# Exploring a minibinder's interface with a MaoC-like protein

The starting design is a 90-residue minibinder modelled against a MaoC-like domain-containing protein from Clostridium saccharobutylicum DSM 13864. Every structure and binding effect described here is computed, not measured.

Target sequence: MMNVTVKESAAEIIKEEGTLWRNFSKQEIADFSHLTGDTNSIHLTENPVVQGLLILKELCDTTKSNNIEVKYVHPVYGENPVYIKRDGNTIIGYSGQALCFQAALL

Starting design: DFSYIRDFLKEVKKSGSLSKKEKARLALQAIHEFVFEYFGVLKVEPTDVEEVLEAVLELKAIADGEDDDEEAFKEAYSVVEDFVDKQLSQ

The binder's short strand pairs with a target strand, making backbone hydrogen bonds from L42 to target V70 and from V44 to target I68. From the binder's second helix, H32 meets target T36 and D38, V35 lies against target G52 and L53, and F36 touches target H43 and V49. Its third helix rests on the target's helices through V49, L53, V56, L57 and K60.

Residues belong to the binder unless marked as the target's. Each variant is made from, and compared with, the best so far: the working design.

## 1. Positions 35 and 46

Do V to K at position 35 and P to S at position 46 tend to improve or spoil binding?

Prediction: They tend to spoil it.

V35 sits against target G52 and L53, whereas lysine leaves that patch and only grazes target N40. A charged side chain plausibly suits this nonpolar spot poorly. S46 adds a backbone hydrogen bond to target N66, but its effect cannot be separated from the lysine's.

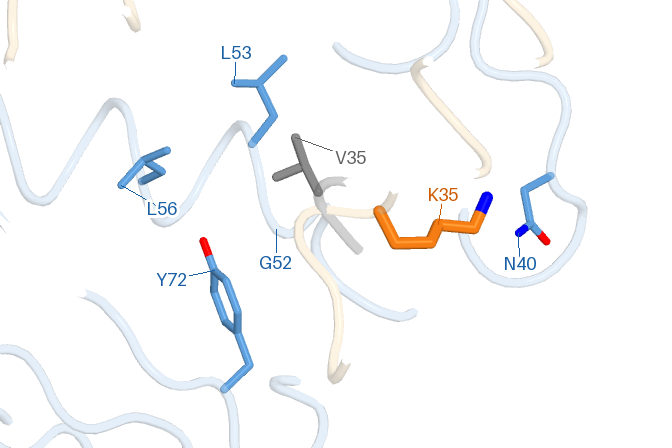
V to K at position 35 near target N40, G52 and L53, with the old side chain gray, the new one orange and target residues blue. The close-ups each come from a single predicted structure, whose polar contacts are dashed; the text goes by what most predictions agree on, which may be fewer bonds.

## 2. Positions 41, 42 and 53

Is binding diminished by V to F at position 41, L to R at 42 and L to Y at 53?

Prediction: No, it stays about level.

R42 loses the backbone bond to target V70, but F41 forms one instead, perhaps preserving the strand pairing even as V44's packing fades. On the third helix, Y53 keeps target F32 and K57 and trades target L53 for T36. The working design is unchanged.

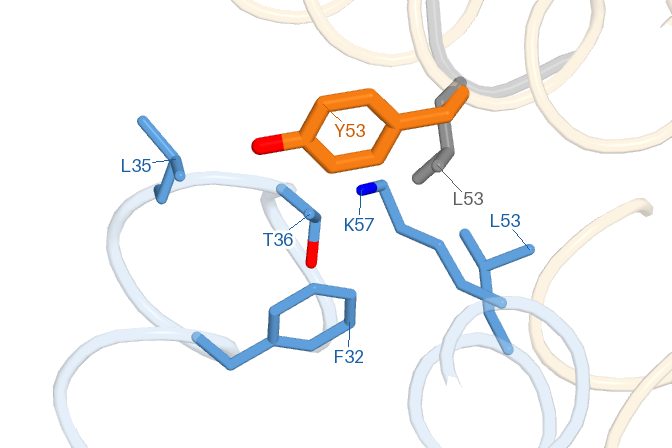
L to Y at position 53, with target F32, T36, L53 and K57.

## 3. Positions 32, 40 and 43

How is recognition affected by H to M at position 32, G to F at 40 and K to R at 43?

Prediction: Recognition improves.

M32 gives up histidine's hydrogen bond to the target T36 backbone, but its flexible, nonpolar chain reaches target Q51 and L53 as well as T36 and D38. On the strand, R43 forms a salt bridge with target E69 and touches target L106. F40 hardly meets the target, while the unchanged Q29 gains hydrogen bonds to target D38 and T39. The credit cannot be divided, and all three mutations enter the working design.

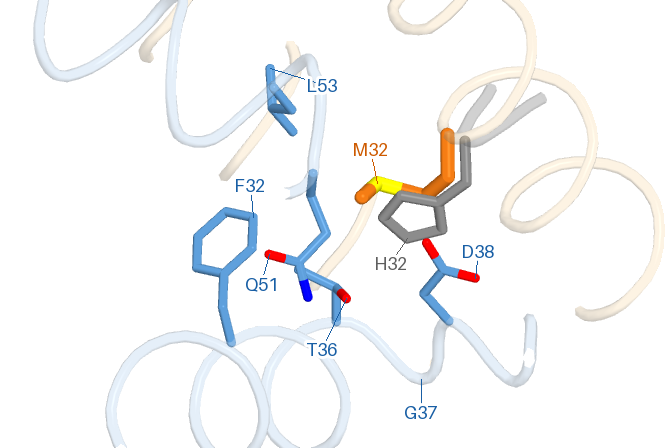
H to M at position 32, with target T36, D38, Q51 and L53.

## 4. Positions 40, 46 and 56

Do F to W at position 40, P to Y at 46 and V to Q at 56 strengthen the binder's hold?

Prediction: No, it gets far weaker.

The variant has no reliable placement, so there are no new contacts to read. A bulky ring replaces the proline beside target C60, and a polar amide replaces the valine on target T36. Either could be disruptive, as could the larger loop residue at 40.

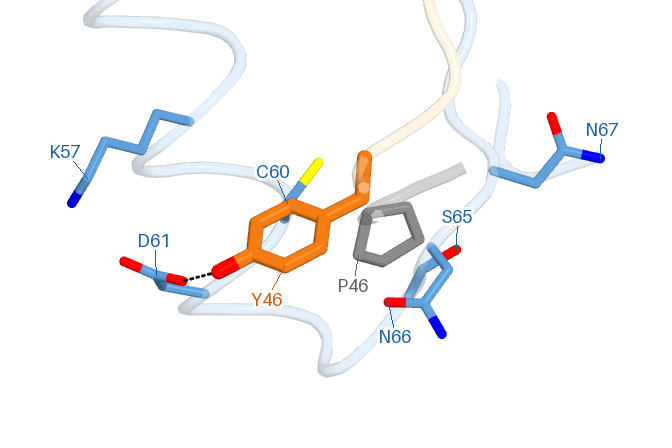
P to Y at position 46, with target C60, D61 and N66.

## 5. Positions 28, 35 and 53

Do L to M at position 28, V to P at 35 and L to M at 53 help or harm binding?

Prediction: They tend to harm it.

M28 still touches target G37, and M53 keeps target F32 while swapping target K57 for L53. P35 loses valine's contact with target L53, and Q29 sheds some hydrogen bonds. Proline is the likeliest culprit, since it cannot donate the backbone hydrogen bond that a helix normally uses.

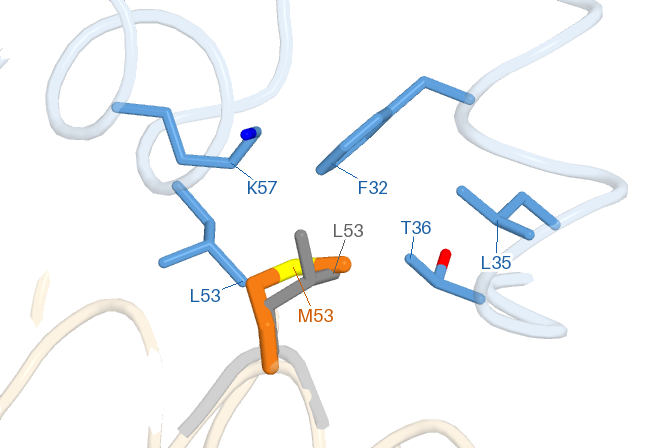
L to M at position 53, with target F32, L53 and K57.

## 6. Positions 38 and 44

Is binding diminished by Y to K at position 38 and V to Q at 44?

Prediction: Yes, severely.

In the working design, Y38 spreads across target Y72 through P75, and V44 nestles against target L56 and I68. Putting charged or polar groups on both patches probably costs too much nonpolar packing, though the variant's pose is too uncertain to check.

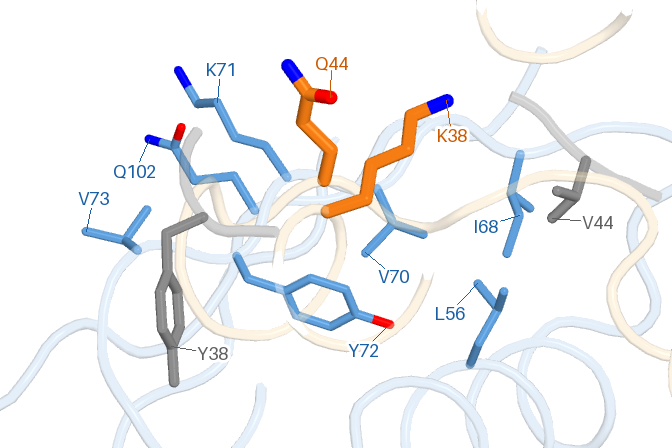
Y to K at position 38 and V to Q at 44, laid onto the earlier design's pose, with target L56, I68, Y72 and V73.

## 7. Positions 35 and 45

What do V to I at position 35 and E to K at 45 do to recognition?

Prediction: Recognition gets better.

Isoleucine's extra carbon keeps the contact with target L53 and recovers the one with target G52, suggesting a snugger nonpolar fit. Position 45 only brushes target N66 and N67 either way, though reversing its charge could matter at a distance. Both mutations join the working design.

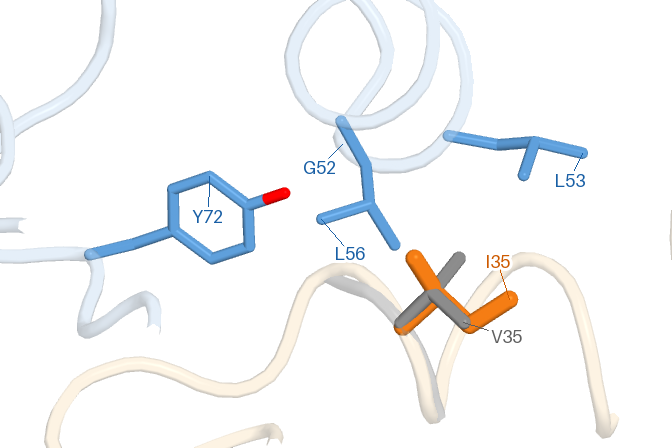
V to I at position 35, with target G52 and L53.

## 8. Positions 46, 50 and 60

Do P to L at position 46, E to Y at 50 and K to M at 60 tighten the binder's hold?

Prediction: No, it gets much weaker.

Y50 replaces a like-charge encounter with target D61 by a hydrogen bond, which looks helpful. However, L46 loses target N66, M60 loses target L35, and R25 and Q29 lose hydrogen bonds to the target loop at G37 to T39. These modest changes do not fully explain so large a drop.

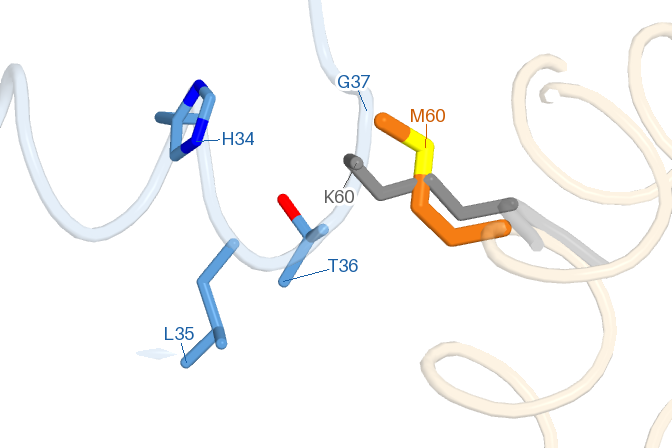
K to M at position 60, with target L35, T36 and G37.

## 9. Positions 29 and 53

Do Q to N at position 29 and L to F at 53 tend to improve or spoil binding?

Prediction: They seem to do neither.

The shorter N29 loses the hydrogen bonds to target D38 and T39. F53 adds packing on target F32 and L35, and E50 gains a salt bridge with target K57. The changes may cancel or may each matter little. The working design stays.

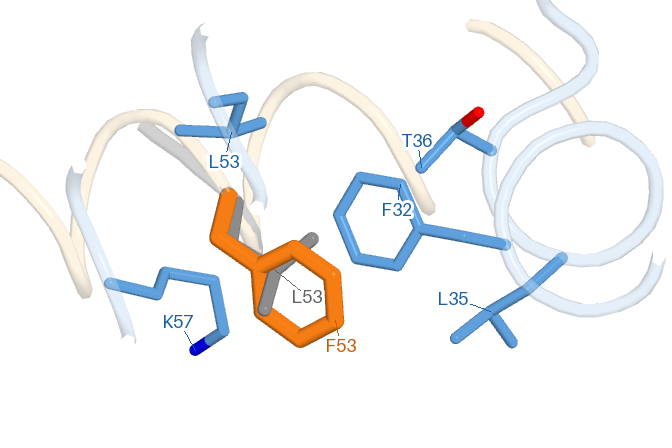
L to F at position 53, with target F32, L35 and K57.

## 10. Positions 29 and 38

Is binding reduced by Q to N at position 29 and Y to L at 38?

Prediction: No, it is essentially undiminished.

N29 again loses its hydrogen bonds, this time with no obvious compensation, so they appear dispensable. L38 gives up target P75 but still covers target Y72, V73 and H74, suggesting that this patch does not need an aromatic ring. Neither mutation is kept.

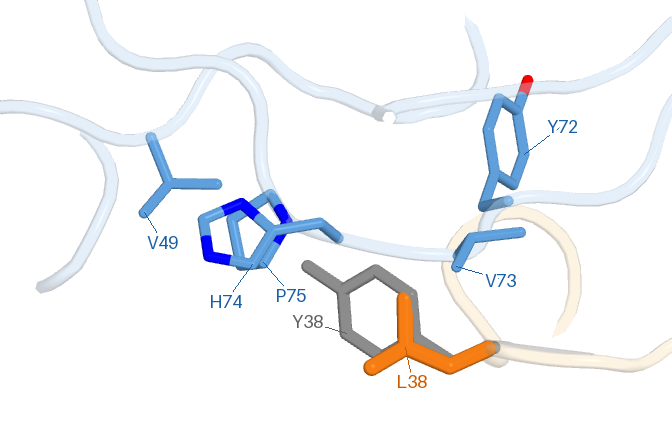
Y to L at position 38, with target Y72, V73, H74 and P75.

## 11. Positions 28, 36 and 39

How does recognition respond to L to I at position 28, F to G at 36 and F to G at 39?

Prediction: It looks essentially the same.

I28 slips off target G37, G36 abandons target I42, H43 and V49, and G39 loses target V73. Some R25 and Q29 hydrogen bonds go too. G39 retains the backbone bond to target Y72, which needs no side chain, but the contacts leave this much tolerance largely unexplained. The working design stands.

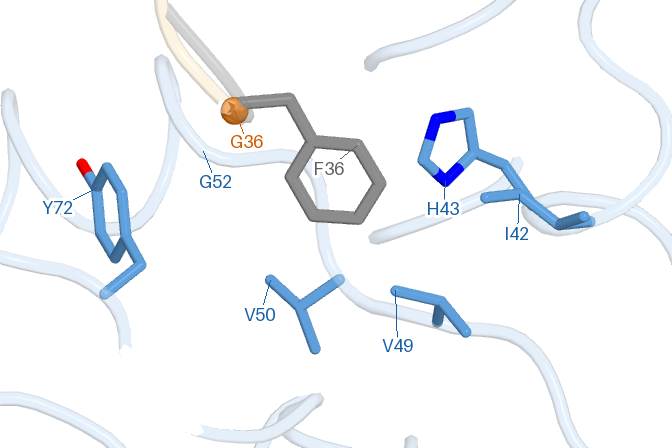
F to G at position 36, with target I42, H43 and V49.

## 12. Positions 41 and 44

Do V to P at position 41 and V to P at 44 strengthen binding?

Prediction: No, binding gets far weaker.

No credible pose emerges. In the working design, V41 rests on target E69 and K71, while V44 pairs its backbone with target I68. Proline lacks an amide hydrogen and restricts the backbone, so placing two here probably breaks the strand pairing.

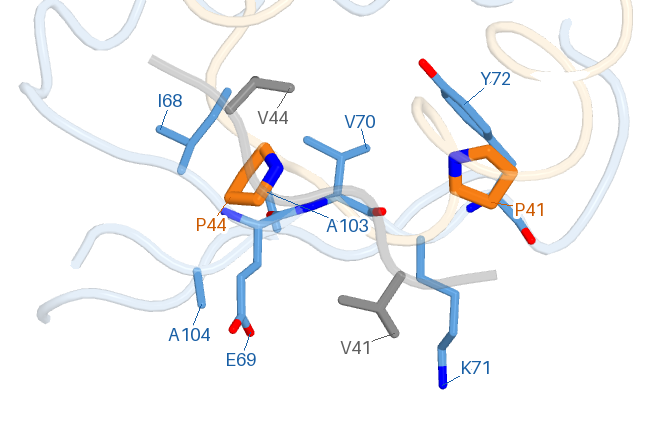
V to P at positions 41 and 44, laid onto the earlier design's pose, with target I68, E69, V70 and K71.

## 13. Positions 28 and 46

Do L to I at position 28 and P to R at 46 tend to help or hurt binding?

Prediction: Apparently neither.

I28 keeps target G37. R46 retains target C60 and N66, hydrogen-bonds to both backbones and forms a salt bridge with target D61. Its closeness to the positive target K64 may offset those gains, and R25 and Q29 also lose bonds. Nothing is carried forward.

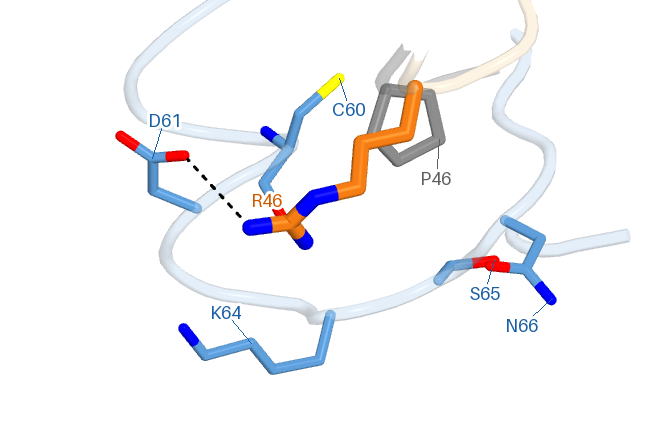
P to R at position 46, with target C60, D61, K64 and N66.

## 14. Positions 33, 36 and 40

Is binding diminished by E to D at position 33, F to P at 36 and F to L at 40?

Prediction: No, it holds about steady.

D33 preserves both the hydrogen bond to target N40 and the like-charge approach to target D38. P36 moves from phenylalanine's patch to target G52 and Y72, and L40 remains peripheral. Proline may be tolerable here because the helix is ending. The working design remains.

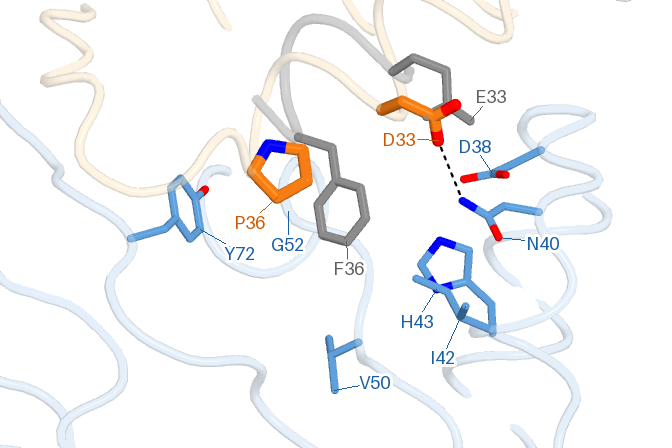
F to P at position 36 and E to D at 33, with target D38, N40, G52 and Y72.

## 15. Positions 33, 36 and 40 again

What happens to recognition with E to D at position 33, F to M at 36 and F to Y at 40?

Prediction: It looks much the same.

D33 behaves as before, M36 keeps target I42 and H43 but loses target V49, and Y40 scarcely reaches the target. These positions appear permissive, and the mutations are not adopted.

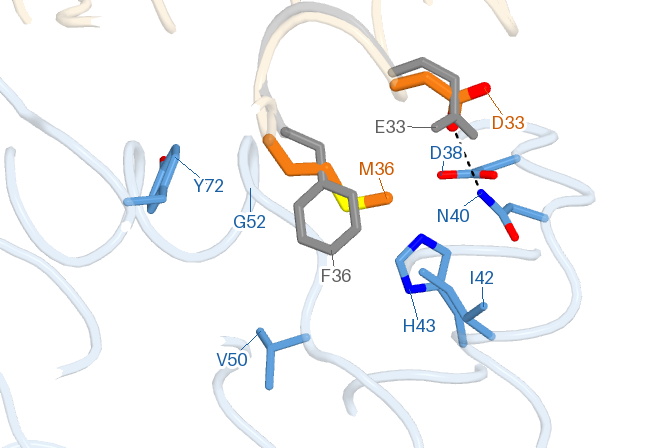
F to M at position 36 and E to D at 33, with target D38, N40, I42 and H43.

## 16. Positions 36, 46 and 53

Do F to V at position 36, P to S at 46 and L to I at 53 strengthen the binder's hold?

Prediction: No, it gets weaker.

V36 touches only target G52, S46 trades packing on target N66 for a backbone bond, and I53 adds target L53. Q29 loses some hydrogen bonds. Since glycine is tolerated at 36, losing the ring is an unconvincing explanation. S46 appears in variant 1 too, making it a suspect, though the contacts do not settle the cause.

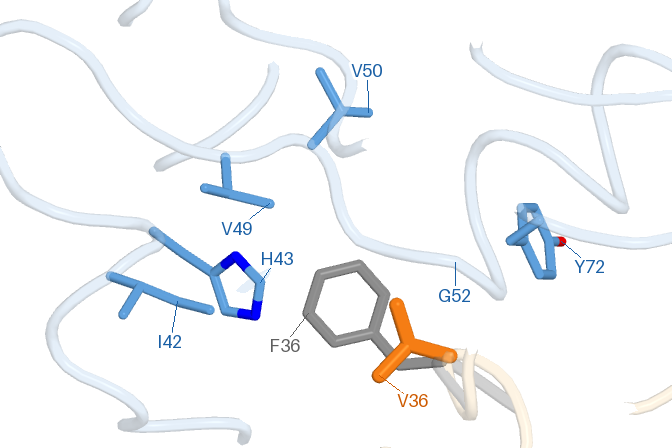
F to V at position 36, with target I42, H43, V49 and G52.

## What the predictions favor

The best design is variant 7, with a confidently modelled interface and better predicted binding than the start. It carries H to M at position 32, V to I at 35, G to F at 40, K to R at 43 and E to K at 45.

Final design: DFSYIRDFLKEVKKSGSLSKKEKARLALQAIMEFIFEYFFVLRVKPTDVEEVLEAVLELKAIADGEDDDEEAFKEAYSVVEDFVDKQLSQ

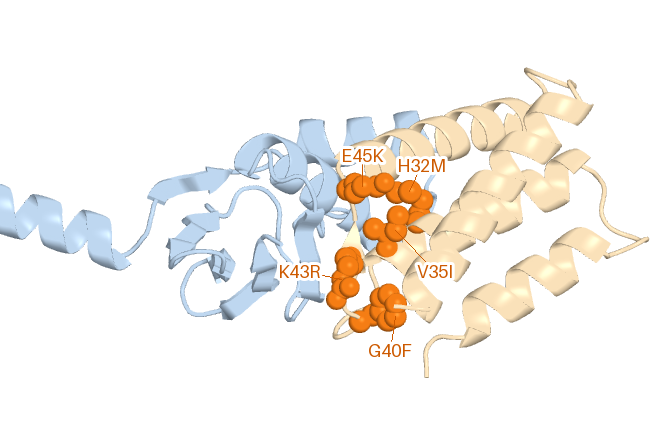
The final complex, with the target pale blue, the binder pale orange and side chains that differ from the start as orange spheres.

Because mutations come in groups, each position's preference is an inference. The predictions favor intact backbone pairing along target I68 to Y72, with valine at 44 facing target L56 and I68 and arginine at 43 meeting target E69. They also favor nonpolar side chains around target L53, namely methionine at 32 and isoleucine at 35, and tyrosine or leucine at 38 over target Y72 to H74.

Positions 29, 36, 39, 40 and 53 accept some variety. At 46, proline is the safest choice, and only arginine appears in a variant that keeps pace. V56 and K60, both on target T36, change only in much poorer variants and are best retained. The predictions argue against lysine or proline at 35, prolines at 41 and 44, and polar replacements at 38 and 44 together.